# Shaping an antibody against a Bacillota Abi family protein

A lone arginine closes a helical stretch of glutamates, leucines and alanines on our target, an Abi family protein from Bacillota. That stretch, with neighboring helices, loops and strands, is the site facing an antibody Fv made of a VH and a VL chain.

Target sequence: MDEPLYLSCEEQLELFAARGMKVKEHDVKKLEHVNYYRLKEFARPLSKTRKENGVVVVDYTGISFKEVLTRYYQDKNLSQVHNPV

Starting antibody: VH: QVQLLESGGKLVKPGGSLRLSCAASGFTDNSALLIWIRQAPGKGLEWISYIRQLTGKKIYADSLMGRFTISRDNAKNSLYLQMNSLRTEDTAVYYCARDKPALFENDYLREAENHWGQGTLVTVSS VL: DIVMTQSPLSLPVTPGEPASISCRSSQSLLRGDGLNQLEWYLQKPGQSPQLLIYLASNRASGVPDRFSGSGSGTDFTLKISRVEAEDAGVYYCMQSLSKKWTFGGGTKVEIK

Predicted structure:
Amino acid sequence: MDEPLYLSCEEQLELFAARGMKVKEHDVKKLEHVNYYRLKEFARPLSKTRKENGVVVVDYTGISFKEVLTRYYQDKNLSQVHNPV
Amino acid sequence: QVQLLESGGKLVKPGGSLRLSCAASGFTDNSALLIWIRQAPGKGLEWISYIRQLTGKKIYADSLMGRFTISRDNAKNSLYLQMNSLRTEDTAVYYCARDKPALFENDYLREAENHWGQGTLVTVSS
Amino acid sequence: DIVMTQSPLSLPVTPGEPASISCRSSQSLLRGDGLNQLEWYLQKPGQSPQLLIYLASNRASGVPDRFSGSGSGTDFTLKISRVEAEDAGVYYCMQSLSKKWTFGGGTKVEIK
């Protein structure tokens, strides 16, 4: 499901960090070159979920932005190989 | 508990310089904004500057004309304001604040977190 | 800069009566998600400001439910359903939609 994007790259990185992902200051530049919602799809299988106030929330504790980004570009490269036409 | 404590306010002469510090504690991440706000005697609140803890990106009010520099040290949980070329109209109580905006994702609302220090007085007078 | 205009400048109120404070912005404060980037602060005498309302209508933690915020776009209202003596102070609206934040001029609430 696509939500309207209203977050800057700084805010996107801050949201990842607020939910427990290990990030570095320079990762903000890397966000300029990715699709934010697609990146989140690669983060989700590495994440946990928990209930807060009756709502299921994502927990990125124990994963890094680098791990998620590596998976993002690995899939992108495989998709390009599988789309010869 | 998030706690913020400003220091370094004192009497200085016009044209002088002064560095304010803000010691912060009681938080577990660097995803917030660190902010300076001032209030001249008997006047309203005036935003000065903020710095993003995580990225170090800085924004300043136009009225400062490059005289003030914000910085932070995440290892020390500290915020600083370097003030140069001080003028009598810079006389004010200077507050530091930490703002962590509400989260809206997956129909989840986390409350905003907003904490202010008690302020430090800067007096610029001959 | 987005100019924030508050009215009235001073508001004397009898304890137990309602109070209403207006804030108008020179530009819309609506975000792309339909929420308004508008906050209300209270500064009690001799104290630092404290957050009352965020995103125009959400009460901050610990704020009594006699405080409510409403409005959208350029016109916003803070209401106190039954003013108490501890509510005395100066109320500020503030926008953080733009990179450069601005406060309203303040509304002084006095208990009569």

Every structure and binding outcome here comes from computation, with no measurement behind it. A script chooses the replacements, and each trial is compared with the baseline, the best design so far. Numbering is sequential along each chain rather than by an antibody scheme. Antibody residues carry VH or VL, and residues with no chain name belong to the target.

## VH R52->Y

What happens when tyrosine takes this place in CDR-H2? The modelled interface deteriorates sharply. VH R52 lies against E10 and E14 and forms a salt bridge with E14, while the variant has no reliable docked arrangement. Tyrosine lacks both the positive charge and the flexibility of arginine, a likely problem beside these glutamates.

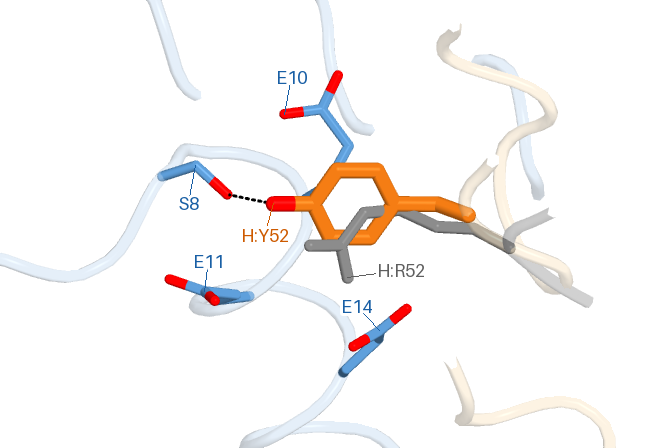
VH R52->Y near target S8, E10, E11 and E14, with the old side chain gray, the new one orange and target residues blue. These views use one predicted model apiece and draw its polar contacts as dashes; some don't hold up in repeat predictions, and the text doesn't count them.

## VH L103->N / VH Y108->S

How do two smaller, polar side chains fare in CDR-H3? Predicted affinity is about the same. VH N103 keeps the leucine's contact with L15. VH Y108 rests on V55 and V57, whereas serine only brushes R19 and V56 through V58. Neither bulky side chain seems essential at this stage, and the baseline stays.

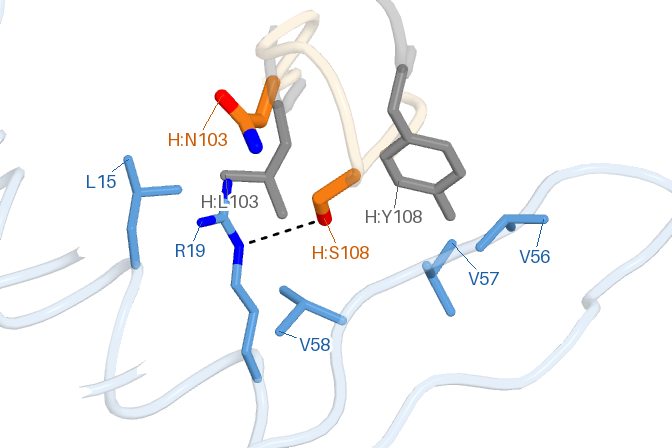
VH L103->N / VH Y108->S near target L15, R19 and V56 to V58, with the old binder laid onto the new pose.

## VH K57->H

Can histidine stand in for this CDR-H2 lysine? The modelled interface holds steady. The lysine's salt bridge to E10 becomes a hydrogen bond, and the side chain still lies against that glutamate. A hydrogen bond donor may be enough here, but with no gain, lysine remains.

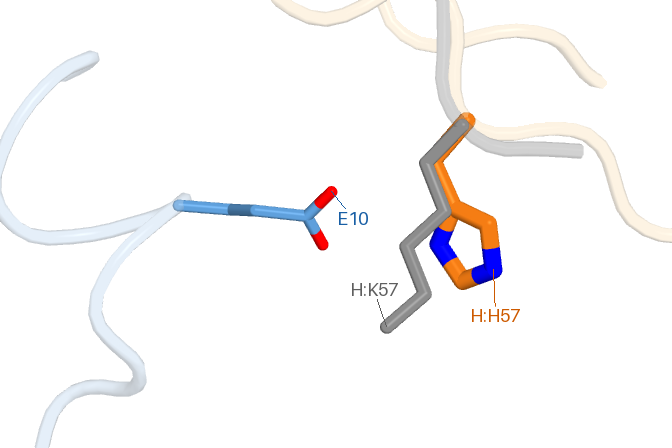
VH K57->H beside target E10.

## VH T55->N

What does exchanging one small polar residue for another do in CDR-H2? It is predicted to destabilize the complex severely. VH T55 nestles against E10 and V28, and with asparagine the antibody cannot be placed with confidence. Threonine's branched shape and methyl group probably suit the valine better than an amide does.

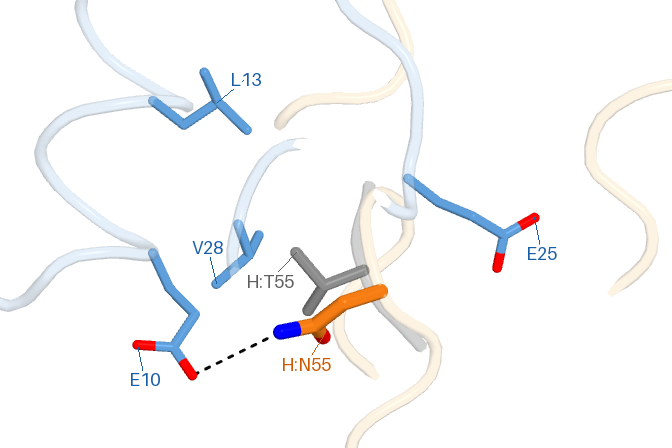
VH T55->N among target E10, L13, E25 and V28.

## VH S31->D / VH G56->S

What comes of changing CDR-H1 and CDR-H2 together? Predicted affinity is far lower. In the baseline, VH S31 touches E14 and A18, and VH G56 just grazes E25. The variant yields no dependable pose. Aspartate could be repelled by E14, or serine could strain a backbone that needs glycine, and this trial cannot separate the two.

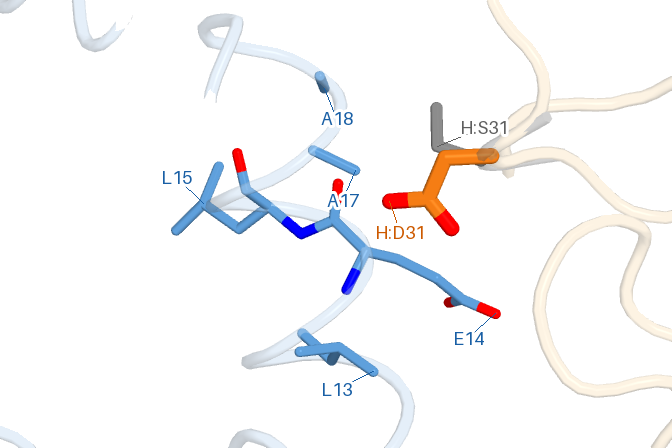
VH S31->D near target L13, E14, L15, A17 and A18, with the variant laid onto the earlier design's pose.

## VH D107->E

Does a longer acid matter at this CDR-H3 position? The modelled interface is essentially unchanged. Neither aspartate nor glutamate makes a lasting contact with the target, so the extra methylene has little to act on. Aspartate stays.

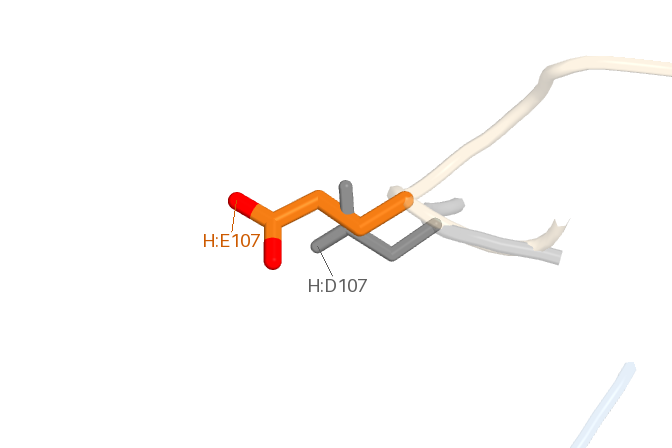
VH D107->E, with no target residue close enough to be drawn.

## VH L54->Q

How does glutamine do in place of this CDR-H2 leucine? The modelled interface deteriorates badly. VH L54 fits against L13, V23 and the side of E14, but the variant finds no convincing position on the target. The likely cost is putting a polar amide on a largely greasy patch.

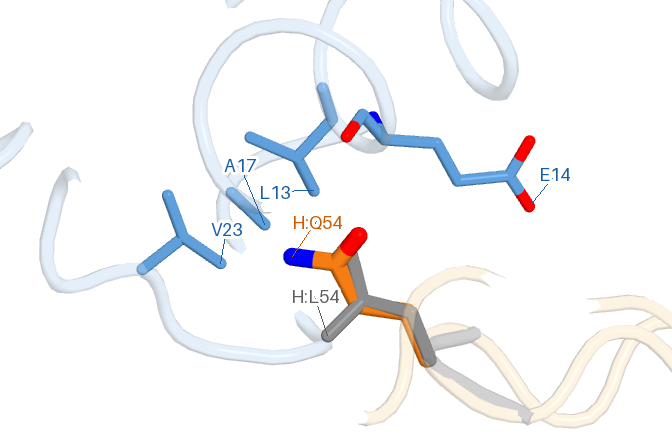
VH L54->Q near target L13, E14, A17 and V23, with the variant laid onto the earlier design's pose.

## VH L54->Y

And what about an aromatic ring there? Predicted affinity is lower. The pose shifts, and tyrosine meets E25, H26 and V28 instead of the leucine's partners. VH S31 loses E14, and VH R52 loses both its E10 contact and its E14 salt bridge.

CDR-H3 picks up hydrogen bonds to R19 and E14 and a contact with V57, evidently too little to compensate. Both replacements at this position suggest that the patch prefers a compact, nonpolar side chain, so leucine is retained.

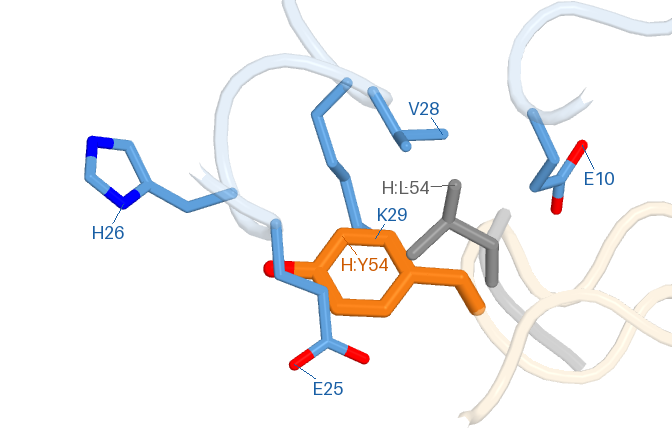
VH L54->Y near target E10, E25, H26, V28 and K29, with the old binder laid onto the new pose.

## VH S31->T / VL D33->N

What follows from a conservative replacement in the first CDR of each chain? The modelled interface improves. VH T31 touches E14 and A17, where serine touches E14 and A18. VL N33 lies against Y6 just as aspartate does. Nearby, VL R31 gains a salt bridge with E11 and a hydrogen bond to the backbone of Y6.

Removing a negative charge may free that arginine to engage the target, and threonine's methyl may fit the helix better. Neither replacement can claim the credit alone, and both enter the baseline.

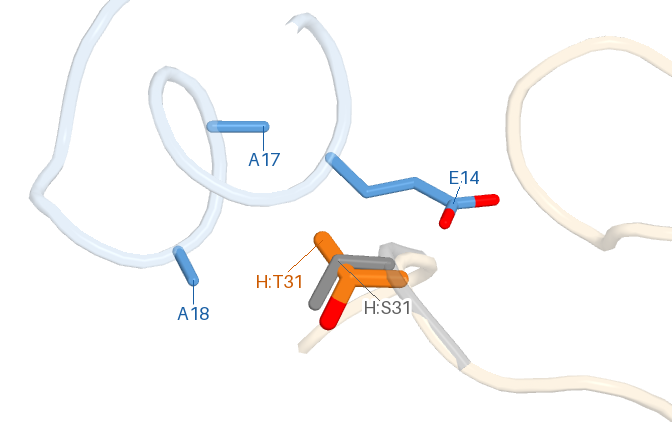
VH S31->T beside target E14, A17 and A18.

## VH E105->D

What is the effect of shortening this CDR-H3 acid? The replacement is predicted to stabilize the complex. In the current baseline, VH E105 touches L15 and R19, hydrogen bonds to Y36 and pairs with K40. Aspartate keeps L15 and the Y36 bond, lies snugly against Y36 and K40, and forms salt bridges with both R19 and K40. It also makes a backbone hydrogen bond to K40.

Elsewhere in the loop, VH D107 gains a salt bridge with K40 and VH Y108 reaches L15. The shorter side chain seems to draw the loop closer to this basic patch. VH D105 is carried forward.

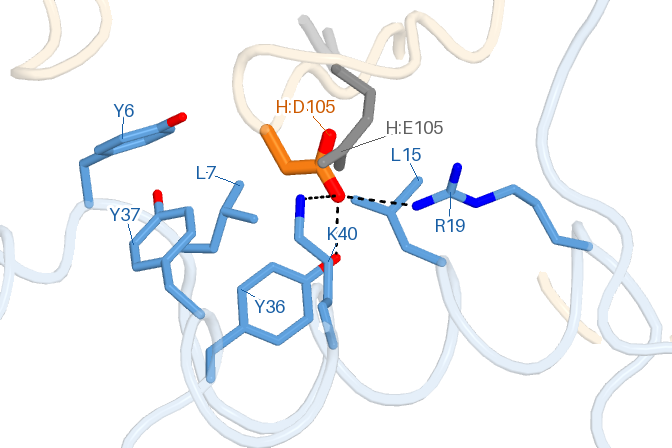
VH E105->D among target Y6, L7, L15, R19, Y36, Y37 and K40.

## VH P101->Q

Does it matter if CDR-H3 gives up its proline? Predicted affinity hardly moves. Proline has no persistent target contact, and glutamine only skims E11. The position appears peripheral, and the baseline is kept.

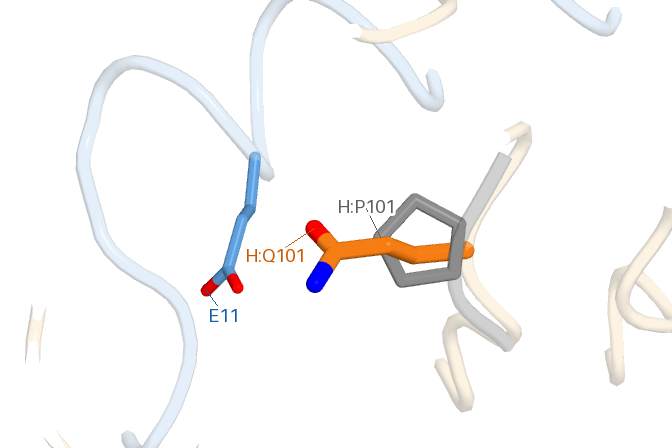
VH P101->Q near target E11.

## VH T31->L

What does a larger, nonpolar residue do in CDR-H1? The modelled interface is about as good as before. Leucine trades threonine's contact with E14 for A18 while keeping A17. The small alanines plausibly leave room for either side chain, and threonine stays.

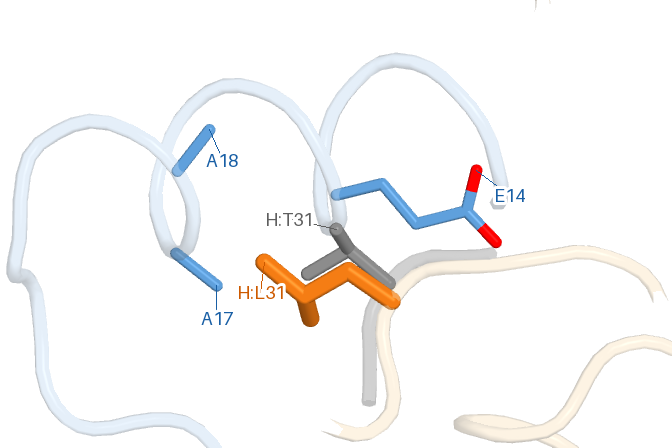
VH T31->L beside target E14, A17 and A18.

## VL N33->W

How does CDR-L1 respond to tryptophan? Predicted affinity stays level. In place of asparagine's contact with Y6, tryptophan spreads over M1, P4 and L5 and hydrogen bonds to the backbone of E3. CDR-H3 adds contacts with L5 and Y37 and a hydrogen bond from VH N106 to K40.

Meanwhile VH T31 loses A17, VH L54 loses E14, and VH D105 loses its backbone bond to K40. Gains and losses appear to cancel, so asparagine remains.

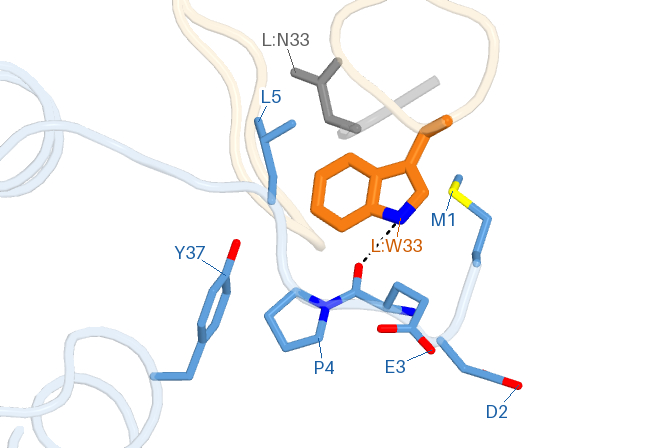
VL N33->W near target M1 through L5 and Y37, with the old binder laid onto the new pose.

## VH D105->H

What if this CDR-H3 aspartate becomes histidine? The modelled interface deteriorates dramatically. Histidine touches and hydrogen bonds to R19, but the salt bridges and the contacts with L15, Y36 and K40 vanish. The pose shifts: VH L103 leaves E11 and VH Y108 leaves L15 and R19, although VH R52 settles against E14.

Since both acids outperform histidine, negative charge is probably what this patch needs. Aspartate keeps its place.

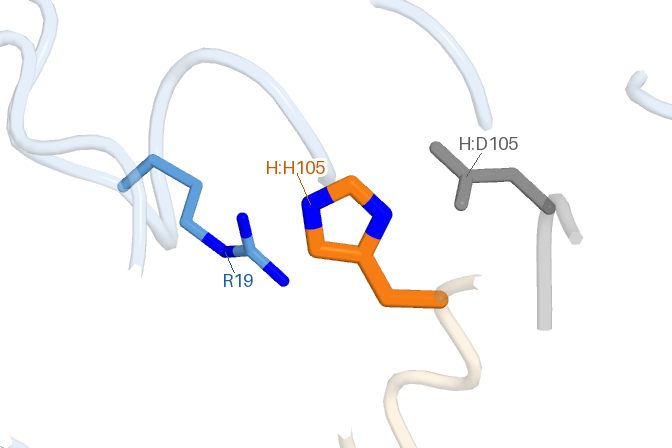
VH D105->H beside target R19, with the old binder laid onto the new pose.

## VH L103->T

Can threonine do the job of this CDR-H3 leucine? There is no appreciable change in predicted affinity. Threonine keeps L15 but gives up E11. VH R110 gains contact with L15 and VH R52 with E14, while VH Y108 no longer rests against E52. As with asparagine earlier, a smaller residue seems adequate, but it is not adopted.

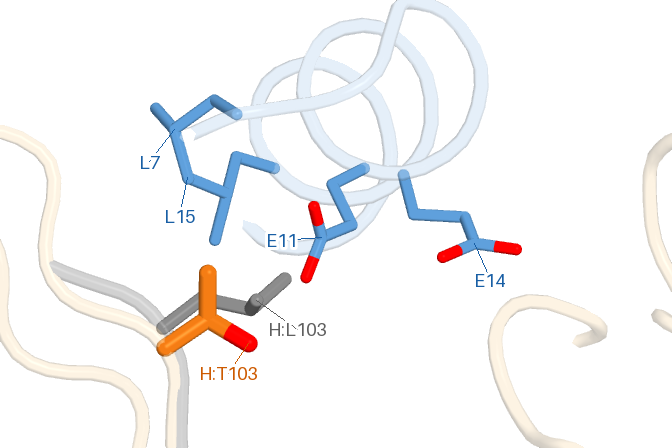
VH L103->T near target L7, E11, E14 and L15.

## VH P101->Q / VH Y108->P

What happens when CDR-H3 loses one proline and acquires another? The modelled interface comes out much the same. VH Q101 again only skims E11. By now VH Y108 touches L15, R19, E52 and V57 and hydrogen bonds to E52. Proline instead sits against V55 and V57, with a backbone hydrogen bond to R19.

VH D107 also reaches V58, and VH R52 moves against E14. The loop apparently has more than one way to meet this surface, and the baseline stands.

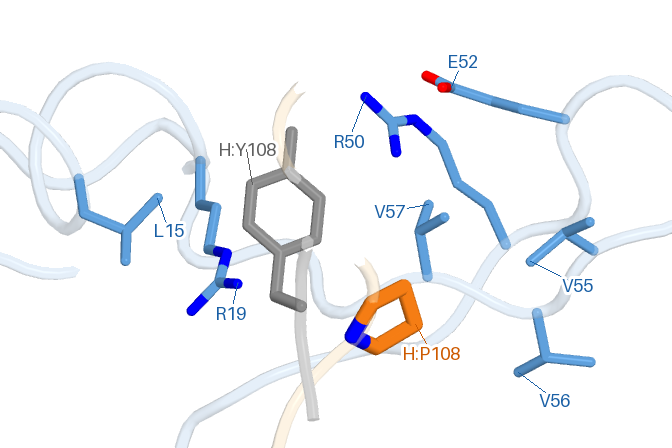
VH Y108->P near target L15, R19, R50, E52 and V55 to V57.

## VH R110->Y

How does tyrosine compare with arginine later in CDR-H3? Predicted affinity is similar. Arginine only grazes E14, L15 and A18, while tyrosine lies against L15 and R19 and hydrogen bonds to R19. VH R52 gains contact with E14, but VH Y108 loses L15 and R19, and VH D105 sits less snugly against K40. One tyrosine seems to take over from another, so arginine is retained.

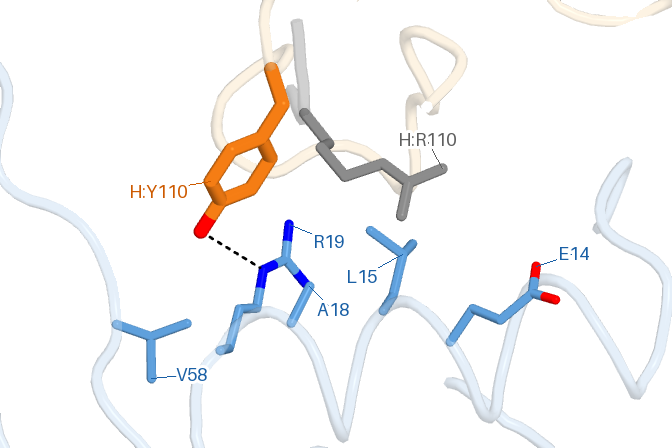
VH R110->Y near target E14, L15, A18, R19 and V58.

## VH N106->S

What does serine do at this CDR-H3 position? The modelled interface neither improves nor deteriorates noticeably. Asparagine's hydrogen bond to Y6 is lost, and serine makes only glancing contact with E3, Y37 and K40. A new backbone hydrogen bond from VL G32 to Y6 may make up the difference. The baseline is unchanged.

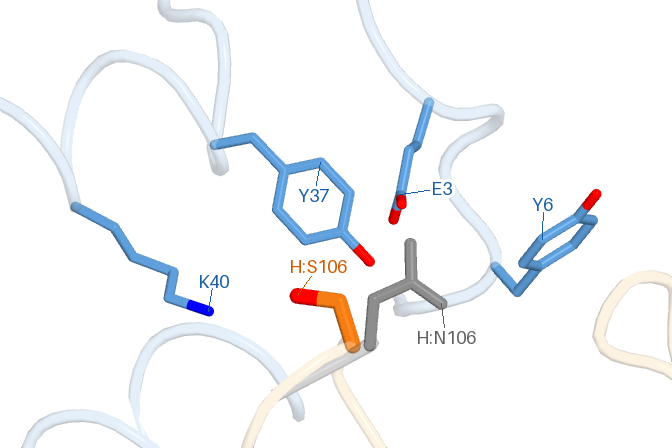
VH N106->S near target E3, Y6, Y37 and K40.

## What this target wants

The best design carries VH S31->T / VH E105->D / VL D33->N. Its predicted affinity is far higher than that of the starting antibody, though the modelled interface is only moderately confident.

Final antibody: VH: QVQLLESGGKLVKPGGSLRLSCAASGFTDNTALLIWIRQAPGKGLEWISYIRQLTGKKIYADSLMGRFTISRDNAKNSLYLQMNSLRTEDTAVYYCARDKPALFDNDYLREAENHWGQGTLVTVSS VL: DIVMTQSPLSLPVTPGEPASISCRSSQSLLRGNGLNQLEWYLQKPGQSPQLLIYLASNRASGVPDRFSGSGSGTDFTLKISRVEAEDAGVYYCMQSLSKKWTFGGGTKVEIK

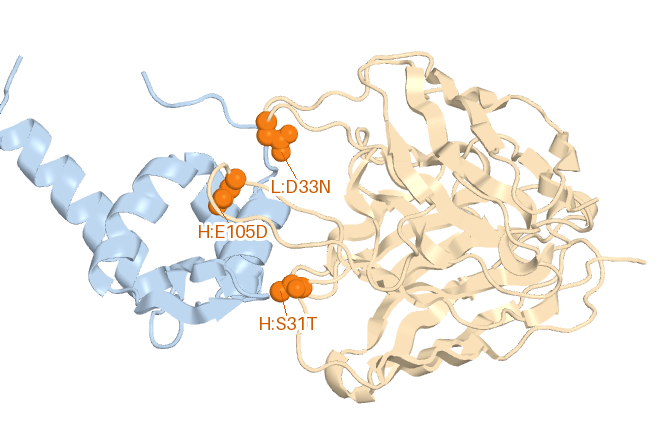
The whole final complex, with the target pale blue, the binder pale orange and side chains that differ from the start as orange spheres.

The predictions favor a binder that matches both charged regions of the site. On the acidic side, they favor arginine at VH 52 for E14 and a lysine or histidine at VH 57 for E10. Between these, leucine at VH 54 covers L13 and V23, and threonine at VH 55 meets V28. On the basic side, they favor an acid at VH 105, preferably aspartate, to join R19, K40 and Y36, with VH D107 in support.

At the edges, the favored models have uncharged residues at VH 31 and VL 33, with VL R31 reaching E11 and Y6. VH 101, 103, 106, 108 and 110 tolerate the replacements tried, and new contacts there bring no predicted gain.

The predictions argue against tyrosine at VH 52, glutamine or tyrosine at VH 54, asparagine at VH 55, histidine at VH 105, and the pairing of VH D31 with VH S56. They favor keeping the CDR-H2 fit intact and a short acid against the basic patch.